Side-chain preferences at a nanobody interface with a cyanobacterial DUF2442 protein

A lone tryptophan marked the site examined on the DUF2442 domain-containing protein from Cyanobacteriota. The site also took in strands bearing aliphatic residues and lysines, and a helix mixing isoleucines with acidic residues.

Target sequence: MKPERIVSAKAIDDNTLIVKFANLAIKKYNISKLLENPMFAMLSNPGFFRNFKIEPGGYALVWNEDIDISEYELWQNGVSCTDEEIEEYIESIHHSFGGEHDRARII

Starting nanobody sequence: QVQLQESGGGLVQPGGSLRLSCAASGSIFRISAMGWYRQAPGKQRELVAAIYGTRYPEYADSVKGRFTISRDNAKNTVYLQMNSLKPEDTAVYYCTALSNEDNTQYWGQGTQVTVSS

Predicted starting complex, target first:
């Protein structure tokens, strides 16, 4: 069982991710503190920030070869969502017309 | 803090149906999601179905159209209606609940479902 692996994620504004984990938890993660590190400076561009992939197996969100955020960081430093935020996120996943984004959801 | 009590497993022929139930008790007012995982011998535990509130079910692709999850919040009970059962559905089925307060995932003891002729 890998209850803290990433199964889906979305940028909900220009600096905040909402992340769903294999144990059903949904957390928010704000990147503002990461932006203090020059290594993450490109994430300050909203278009770049929104353009990420989930690493196979759910171990990280990946923007490029140099910029990723691990599932551990998202779990450890993410914060709880309100019920309304959870419902909005879950509803947004179910309204995807290009297929379900989390159809590759595992275990 | 949260206790989960499962029922409804058993032996059934291919094409048959079973209904699993799982009642939650204890510190239940902050449960944001409930659901079912299953584990077959030698395989990893996998999500079968989950429900956020009473309106937002999610299903593994392998069970869509055959299984239906529902939740009765007044009873703090989640149900899994399993129809058109296949031998590959044979597994121990575990109820789970997620507390939104501390993001702790709670597990039931498991109930065996065996689909065999």
């Amino acid at each position: 069982m890998k209850p803290e692996r990433i199964v889906s994620a979305k940028a909900i504004d220009d600096n905040t991710l909402i992340v769903k984990f294999a144990n059903l938890a949904i957390k928010k993660y704000n990147i503002s503190k990461l932006l203090e590190n020059p290594m993450f400076a490109m994430l300050s561009n909203p278009g770049f920030f929104r353009n990420f992939k989930i690493e196979p197996g759910g171990y990280a969100l990946v923007w490029n070869e140099d910029i990723d955020i691990s599932e551990y960081e998202l779990w450890q430093n993410g914060v709880s969502c309100t019920d309304e935020e959870i419902e909005e996120y879950i509803e947004s996943i179910h309204h995807s017309f290009g297929g379900e984004h989390d159809r590759a959801r595992i275990i | 803090q949260v206790q989960l009590q499962e029922s409804g497993g058993g032996l059934v022929q291919p094409g048959g149906s079973l209904r699993l139930s799982c009642a939650a008790s204890g510190s239940i007012f902050r449960i944001s999601a409930m659901g079912w995982y299953r584990q077959a011998p030698g395989k990893q535990r996998e999500l079968v179905a989950a429900i956020y509130g009473t309106r937002y079910p999610e299903y593994a692709d392998s069970v869509k159209g055959r299984f239906t999850i529902s939740r009765d919040n007044a009873k703090n009970t989640v149900y899994l209606q399993m129809n058109s059962l296949k031998p590959e559905d044979t597994a121990v089925y575990y109820c789970t609940a997620l507390s939104n307060e501390d993001n702790t995932q709670y597990w039931g003891q498991g109930t065996q479902v065996t689909v065999s002729s």

All structures and outcomes were computed, and no affinity was measured. Mutations refer to the binder, numbered sequentially rather than by an antibody scheme. Each mutant was compared with the parent sequence, meaning the best design up to that point.

(1) With p.Tyr56Thr/p.Thr96Asp, the binder's predicted hold on the target loosened. Tyr56 in CDR2 had rested against Glu87, Ile90 and Glu91 of the target helix, whereas Thr96 in CDR3 only grazed target Leu24. The mutant could not be placed reliably, so lost helix contact and a new charge beside a leucine both remained possible causes.

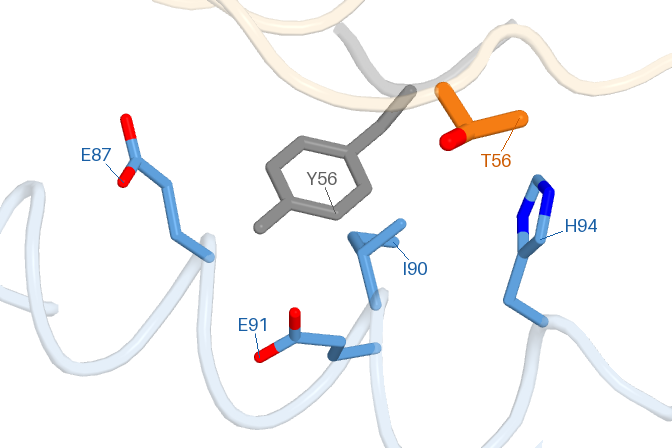
The p.Tyr56Thr site, with the old side chain in gray, the new one in orange, and target Glu87, Ile90, Glu91 and His94 in blue. These views use one predicted model apiece and draw its polar contacts as dashes; the text follows the consensus of the predictions, so the two can differ.

(2) Versus the parent sequence, p.Asn103Gly was predicted to bind about equally well. Asn103 in CDR3 had lain against target Ala25, Lys27 and Trp75, and glycine kept no consistent contact. That packing apparently contributed little.

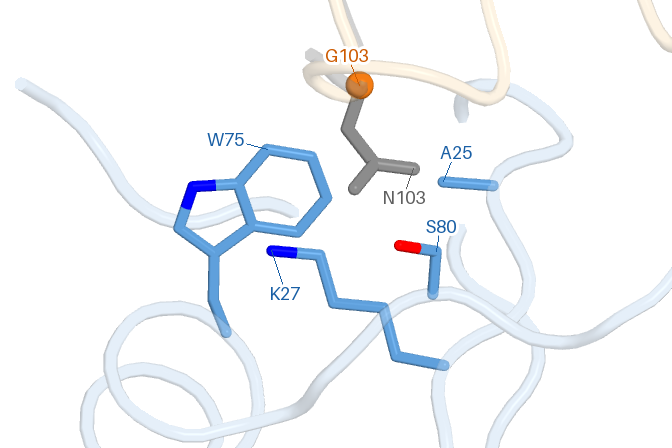
The p.Asn103Gly site with target Ala25, Lys27, Trp75 and Ser80.

(3) In essence, p.Leu98Pro/p.Asn100Trp left predicted binding as it was. In CDR3, proline preserved the leucine's contacts with target Leu24 and Ala25, while tryptophan exchanged a hydrogen bond to the target Cys81 backbone for packing against Ser80 and Ile86. The binder shifted, and its Asn103 and Gln105 gained hydrogen bonds as its Tyr52 lost one, perhaps leaving the balance even.

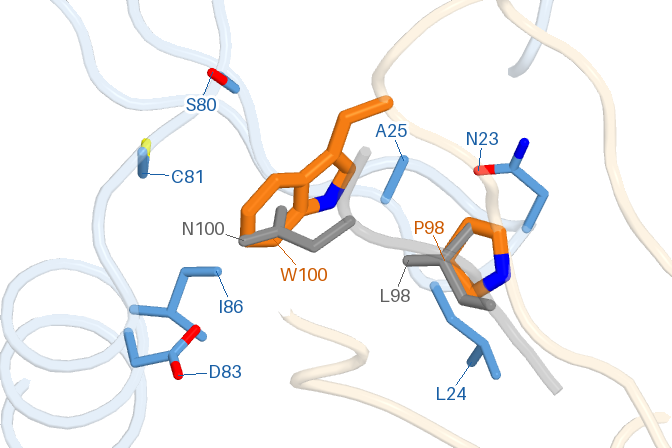
The p.Leu98Pro/p.Asn100Trp sites with target Leu24, Ala25, Ser80, Cys81 and Ile86.

(4) The pair p.Tyr52Pro/p.Leu98His seemed to hurt predicted binding, and no dependable complex emerged. Binder Tyr52 had bridged target Lys20 and Ile26 on the strands to Ile86 and Ile90 on the helix, also hydrogen bonding to the Leu24 backbone. Proline probably could not fill this space, although the more polar histidine facing target Leu24 and Ala25 may have contributed.

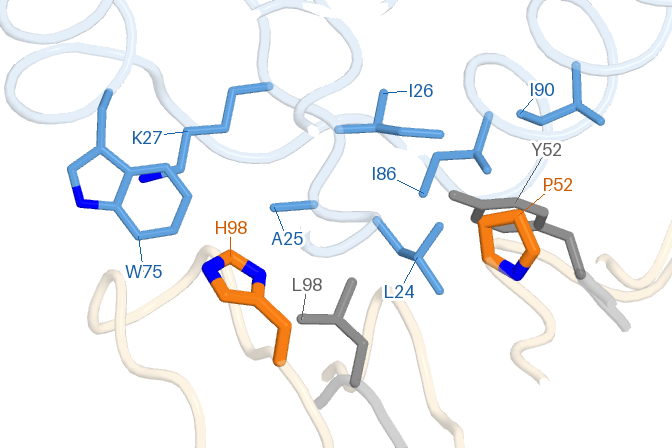
The p.Tyr52Pro/p.Leu98His sites with target Leu24, Ala25, Ile26, Ile86 and Ile90.

(5) When introduced into the binder, p.Tyr52Trp/p.Glu58Leu impaired predicted binding. It enlarged the ring lodged among the target isoleucines and removed the salt bridge from binder Glu58 to target Lys20. The resulting placement was uncertain, and this mutant alone could not separate crowding from loss of charge.

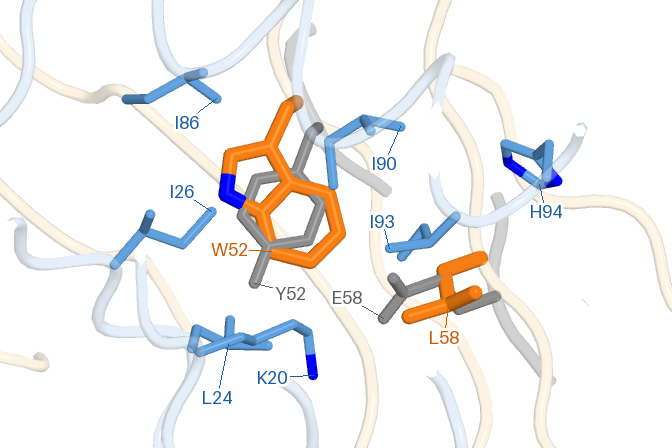
The p.Tyr52Trp/p.Glu58Leu sites with target Lys20, Ile26, Ile86, Ile90 and His94.

(6) With p.Glu58Leu alone, the modelled hold was essentially unchanged. The binder moved, and leucine replaced the salt bridge with packing against target Lys20, Ile90 and Phe97. The charge pair thus appeared replaceable, implicating the bulky tryptophan in the preceding mutant.

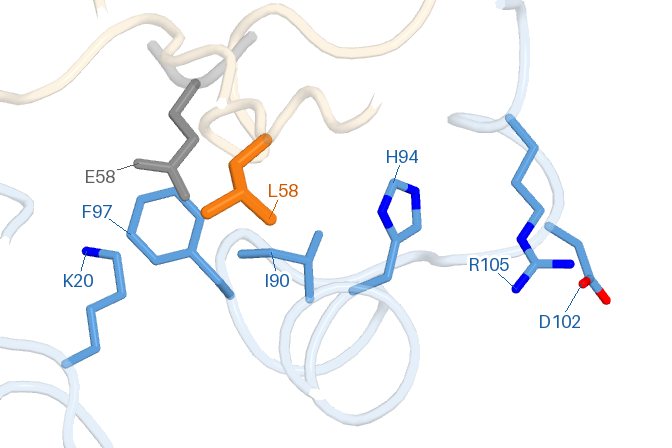
The p.Glu58Leu site with target Lys20, Ile90, His94 and Phe97.

(7) Relative to the parent sequence, p.Ala33Phe/p.Tyr52Ala was predicted to bind worse and had no well-defined orientation. Ala33 in CDR1 had just reached target Leu24. A ring there did not make up for removing the one at binder position 52, and may itself have crowded the interface.

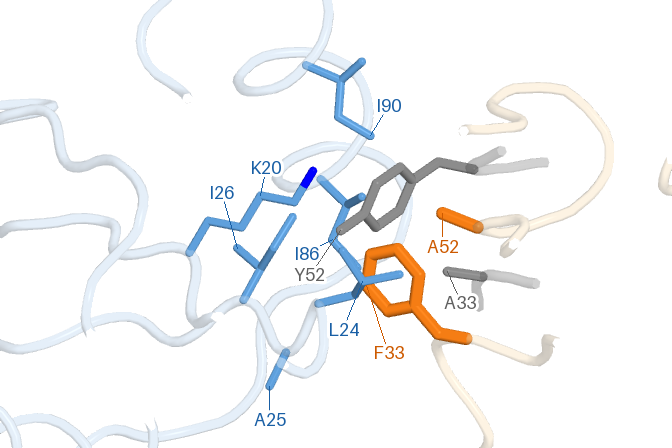
The p.Ala33Phe/p.Tyr52Ala sites with target Lys20, Leu24, Ile26, Ile86 and Ile90.

(8) The effect of p.Thr54Glu was to boost predicted binding, and the mutation was carried forward. Neither threonine nor glutamate at this CDR2 position touched the target consistently, so the contacts did not explain the gain.

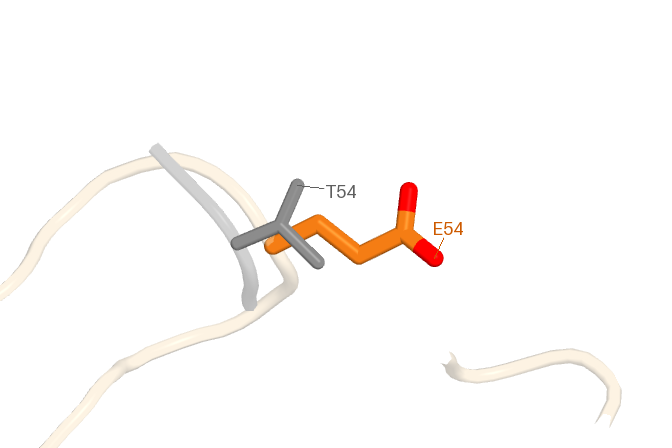
The p.Thr54Glu site, with no target residue near enough to be drawn.

(9) The mutation p.Leu98Phe helped predicted binding and entered the parent sequence. The ring retained contact with target Leu24 and Ala25 and extended to Asn23 and Trp75, while binder Asn103 gained a hydrogen bond to target Lys27. The broader nonpolar surface presumably outweighed the loss of CDR3 hydrogen bonds to target Ser80 and Cys81.

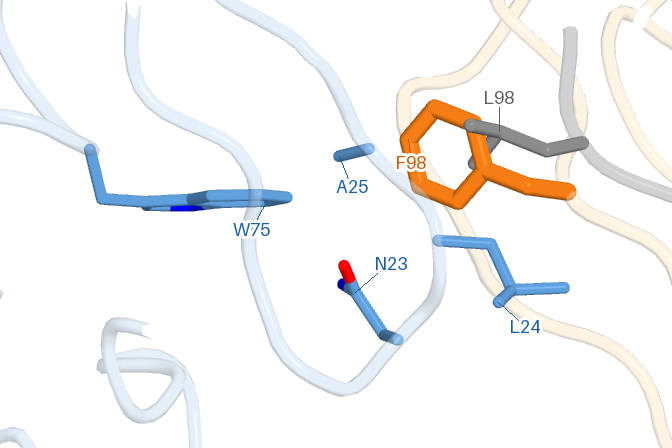
The p.Leu98Phe site with target Asn23, Leu24, Ala25 and Trp75.

(10) Once introduced, p.Tyr52Ala/p.Phe98Gly severely impaired predicted binding, leaving no credible complex. Both rings had touched target Leu24, the tyrosine also reaching the isoleucines and the phenylalanine reaching Trp75. Removing them together probably emptied the hydrophobic centre of the interface.

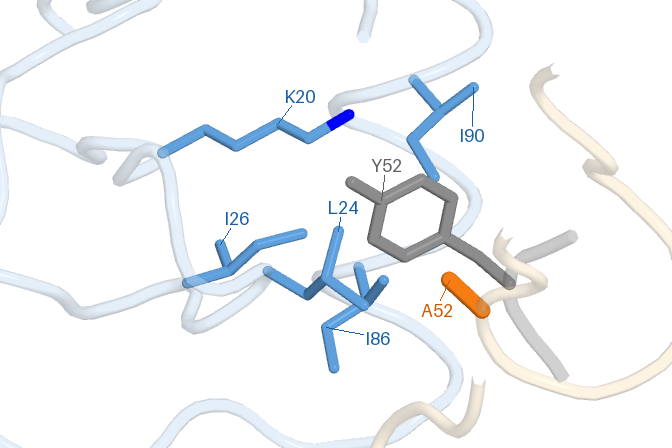
The p.Tyr52Ala site with target Lys20, Leu24, Ile26, Ile86 and Ile90.

(11) With p.Phe98Lys/p.Asn100Met, the computed hold weakened. Lysine still lay along target Leu24 and Ala25 and hydrogen bonded to the Asn23 backbone, but lost Trp75. Methionine met target Asp83, whereas asparagine had skimmed Ser80. The binder also shifted, taking its Tyr52 off target Ile86, and the new contacts apparently failed to compensate for the lost aromatic packing.

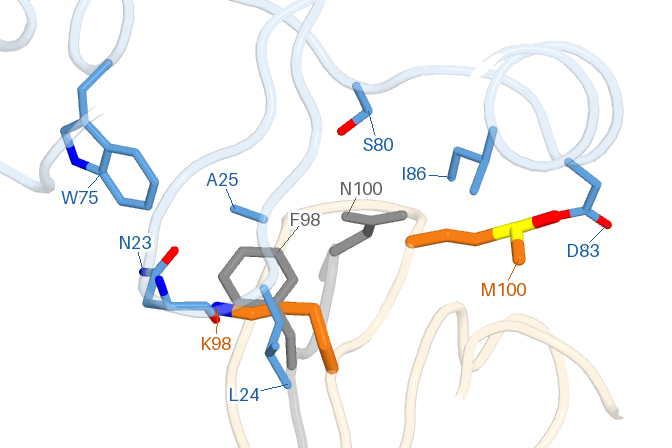
The p.Phe98Lys/p.Asn100Met sites with target Asn23, Leu24, Trp75, Ser80 and Asp83.

(12) Against the parent sequence, p.Gly35Arg/p.Tyr52Arg was predicted to bind far worse and could not be positioned with confidence. Gly35 in CDR1 had lightly touched target Leu24, against which binder Tyr52 also packed. Long, charged side chains probably suited this largely nonpolar region poorly, though neither was tested alone.

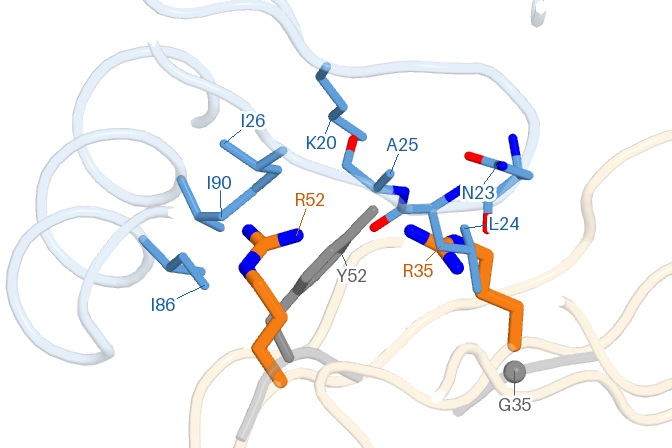
The p.Gly35Arg/p.Tyr52Arg sites, overlaid on the parent structure, with target Lys20, Leu24, Ile26, Ile86 and Ile90.

(13) What p.Gly35Glu/p.Phe98Leu did was reduce predicted binding sharply, with no reliable placement. Reverting to leucine removed the ring that had reached target Asn23 and Trp75, but leucine had supported a defined complex before. The additional damage therefore probably came from binder Glu35, which brought bulk and charge near target Leu24.

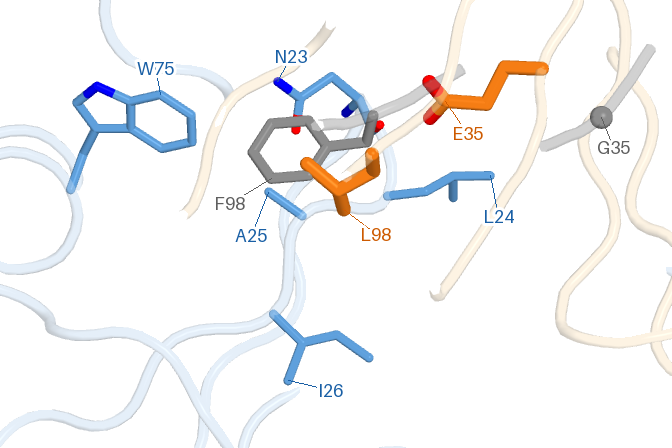
The p.Gly35Glu/p.Phe98Leu sites with target Asn23, Leu24, Ala25 and Trp75.

(14) The mutation p.Asn103Asp seemed not to matter for predicted binding. A hydrogen bond to target Lys27 became a salt bridge, while contact with Trp75 disappeared. The two effects may have cancelled, or both may have been small.

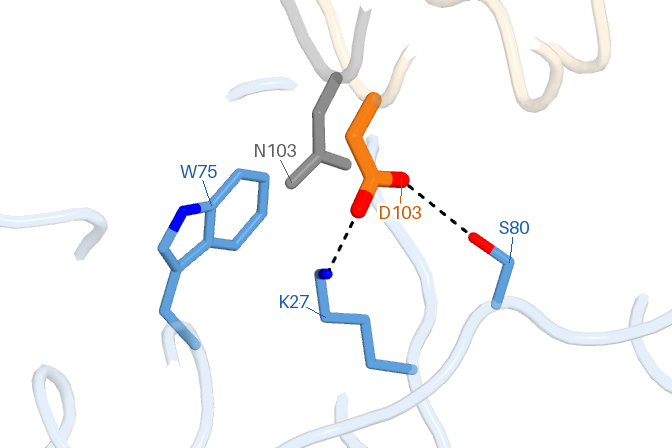
The p.Asn103Asp site with target Lys27, Trp75 and Ser80.

(15) Placed in the same parent sequence, p.Asn103Ser had no appreciable effect on predicted binding. The shorter serine gave up the hydrogen bond and made only marginal contact with target Lys27 and Trp75. Together with glycine and aspartate, it pointed to a tolerant position.

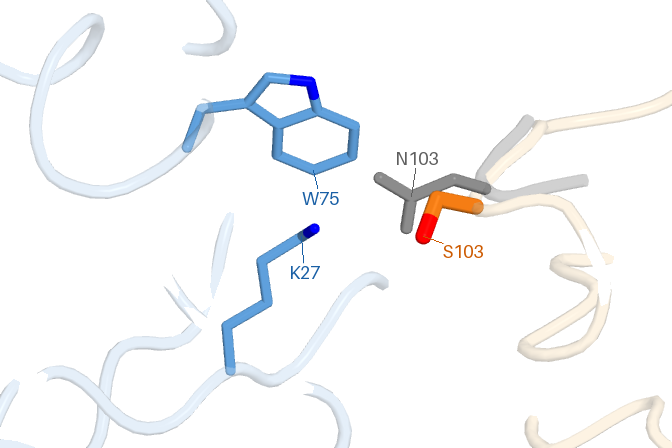
The p.Asn103Ser site with target Lys27 and Trp75.

(16) With p.Tyr52Phe/p.Tyr56Ile, the predicted hold tightened, and both mutations were retained. Binder Phe52 kept all the tyrosine's packing partners, suggesting that the hydroxyl was dispensable. Binder Tyr56 had by then touched only target Glu87, whereas isoleucine also covered Ile90 and Glu91. In addition, binder Glu54 and Arg55 engaged target Glu87, although Glu54 approached the like charge of target Asp83. A closer fit along the helix plausibly explained the pair's benefit.

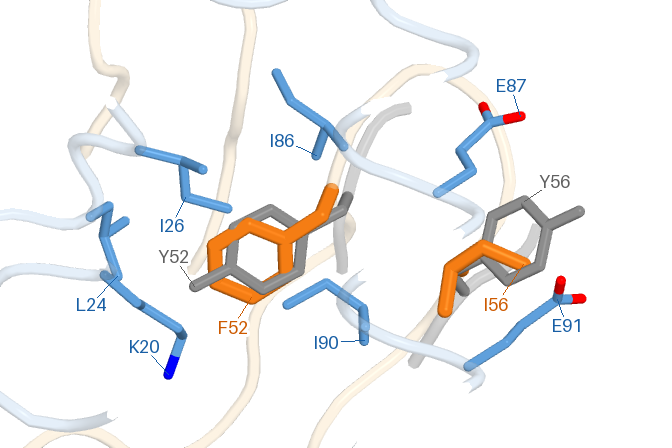
The p.Tyr52Phe/p.Tyr56Ile sites with target Leu24, Ile26, Ile86, Glu87, Ile90 and Glu91.

(17) Compared with the parent sequence, p.Ser32Asn/p.Asn103Asp was predicted to bind better, and it became the new parent. Ser32 in CDR1 had scarcely reached target Asp83 and Ile86, but the longer asparagine hydrogen bonded to Asp83. Binder Asp103 again formed a salt bridge with target Lys27, this time keeping Trp75. Its earlier neutrality suggested a role for Asn32, but the changed background prevented firm attribution.

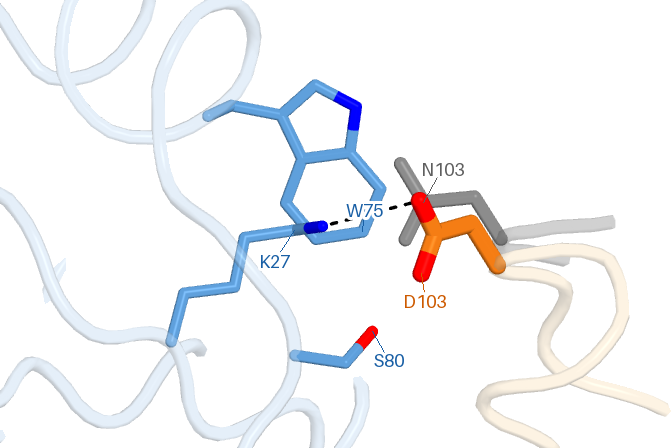
The p.Asn103Asp site in this mutant, with target Lys27, Trp75 and Ser80.

(18) The net effect of p.Ile31Phe/p.Glu54Arg was to strengthen predicted binding, and both mutations were kept. Binder position 31 made no lasting contact before or after. Arginine preserved a hydrogen bond from its backbone to target Glu87 and removed the like charge near Asp83, while binder Arg55 traded its packing and salt bridge with Glu87 for a backbone hydrogen bond. Relief of repulsion may have helped, but the mutations were not separated, and charge could not explain glutamate's earlier advantage over threonine.

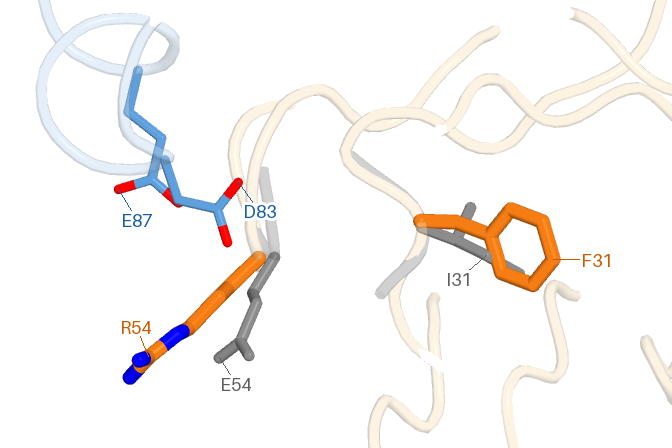
The p.Ile31Phe/p.Glu54Arg sites with target Asp83 and Glu87.

The best design overall carried p.Ile31Phe/p.Ser32Asn/p.Tyr52Phe/p.Thr54Arg/p.Tyr56Ile/p.Leu98Phe/p.Asn103Asp. It was predicted to bind far better than the starting nanobody, through a confidently modelled interface.

Final sequence: QVQLQESGGGLVQPGGSLRLSCAASGSIFRFNAMGWYRQAPGKQRELVAAIFGRRIPEYADSVKGRFTISRDNAKNTVYLQMNSLKPEDTAVYYCTAFSNEDDTQYWGQGTQVTVSS

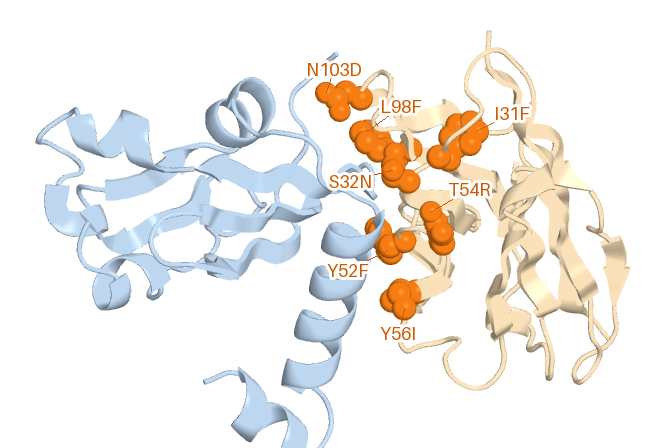
The whole final complex, with the target in pale blue, the binder in pale orange and side chains differing from the start as orange spheres.

Taken together, the predictions favored a phenylalanine at binder position 52, spanning target Leu24, Ile26, Ile86 and Ile90, and another at 98, linking target Leu24 to Trp75. In combination with other mutations, they also favored an aliphatic Ile56 against the target helix and a hydrogen-bonding Asn32 facing target Asp83. Binder Tyr37, Asn100 and Gln105 supplied hydrogen bonds to the target backbone. Acidic residues at binder positions 58 and 103 complemented target Lys20 and Lys27, although both positions tolerated uncharged alternatives, and position 54 followed no simple charge rule. The predictions disfavored mutants with proline or a small, charged or oversized residue at 52, with glycine, histidine or lysine at 98, or with charges near target Leu24 at binder positions 35 and 96, although each of these was tested only alongside a second mutation.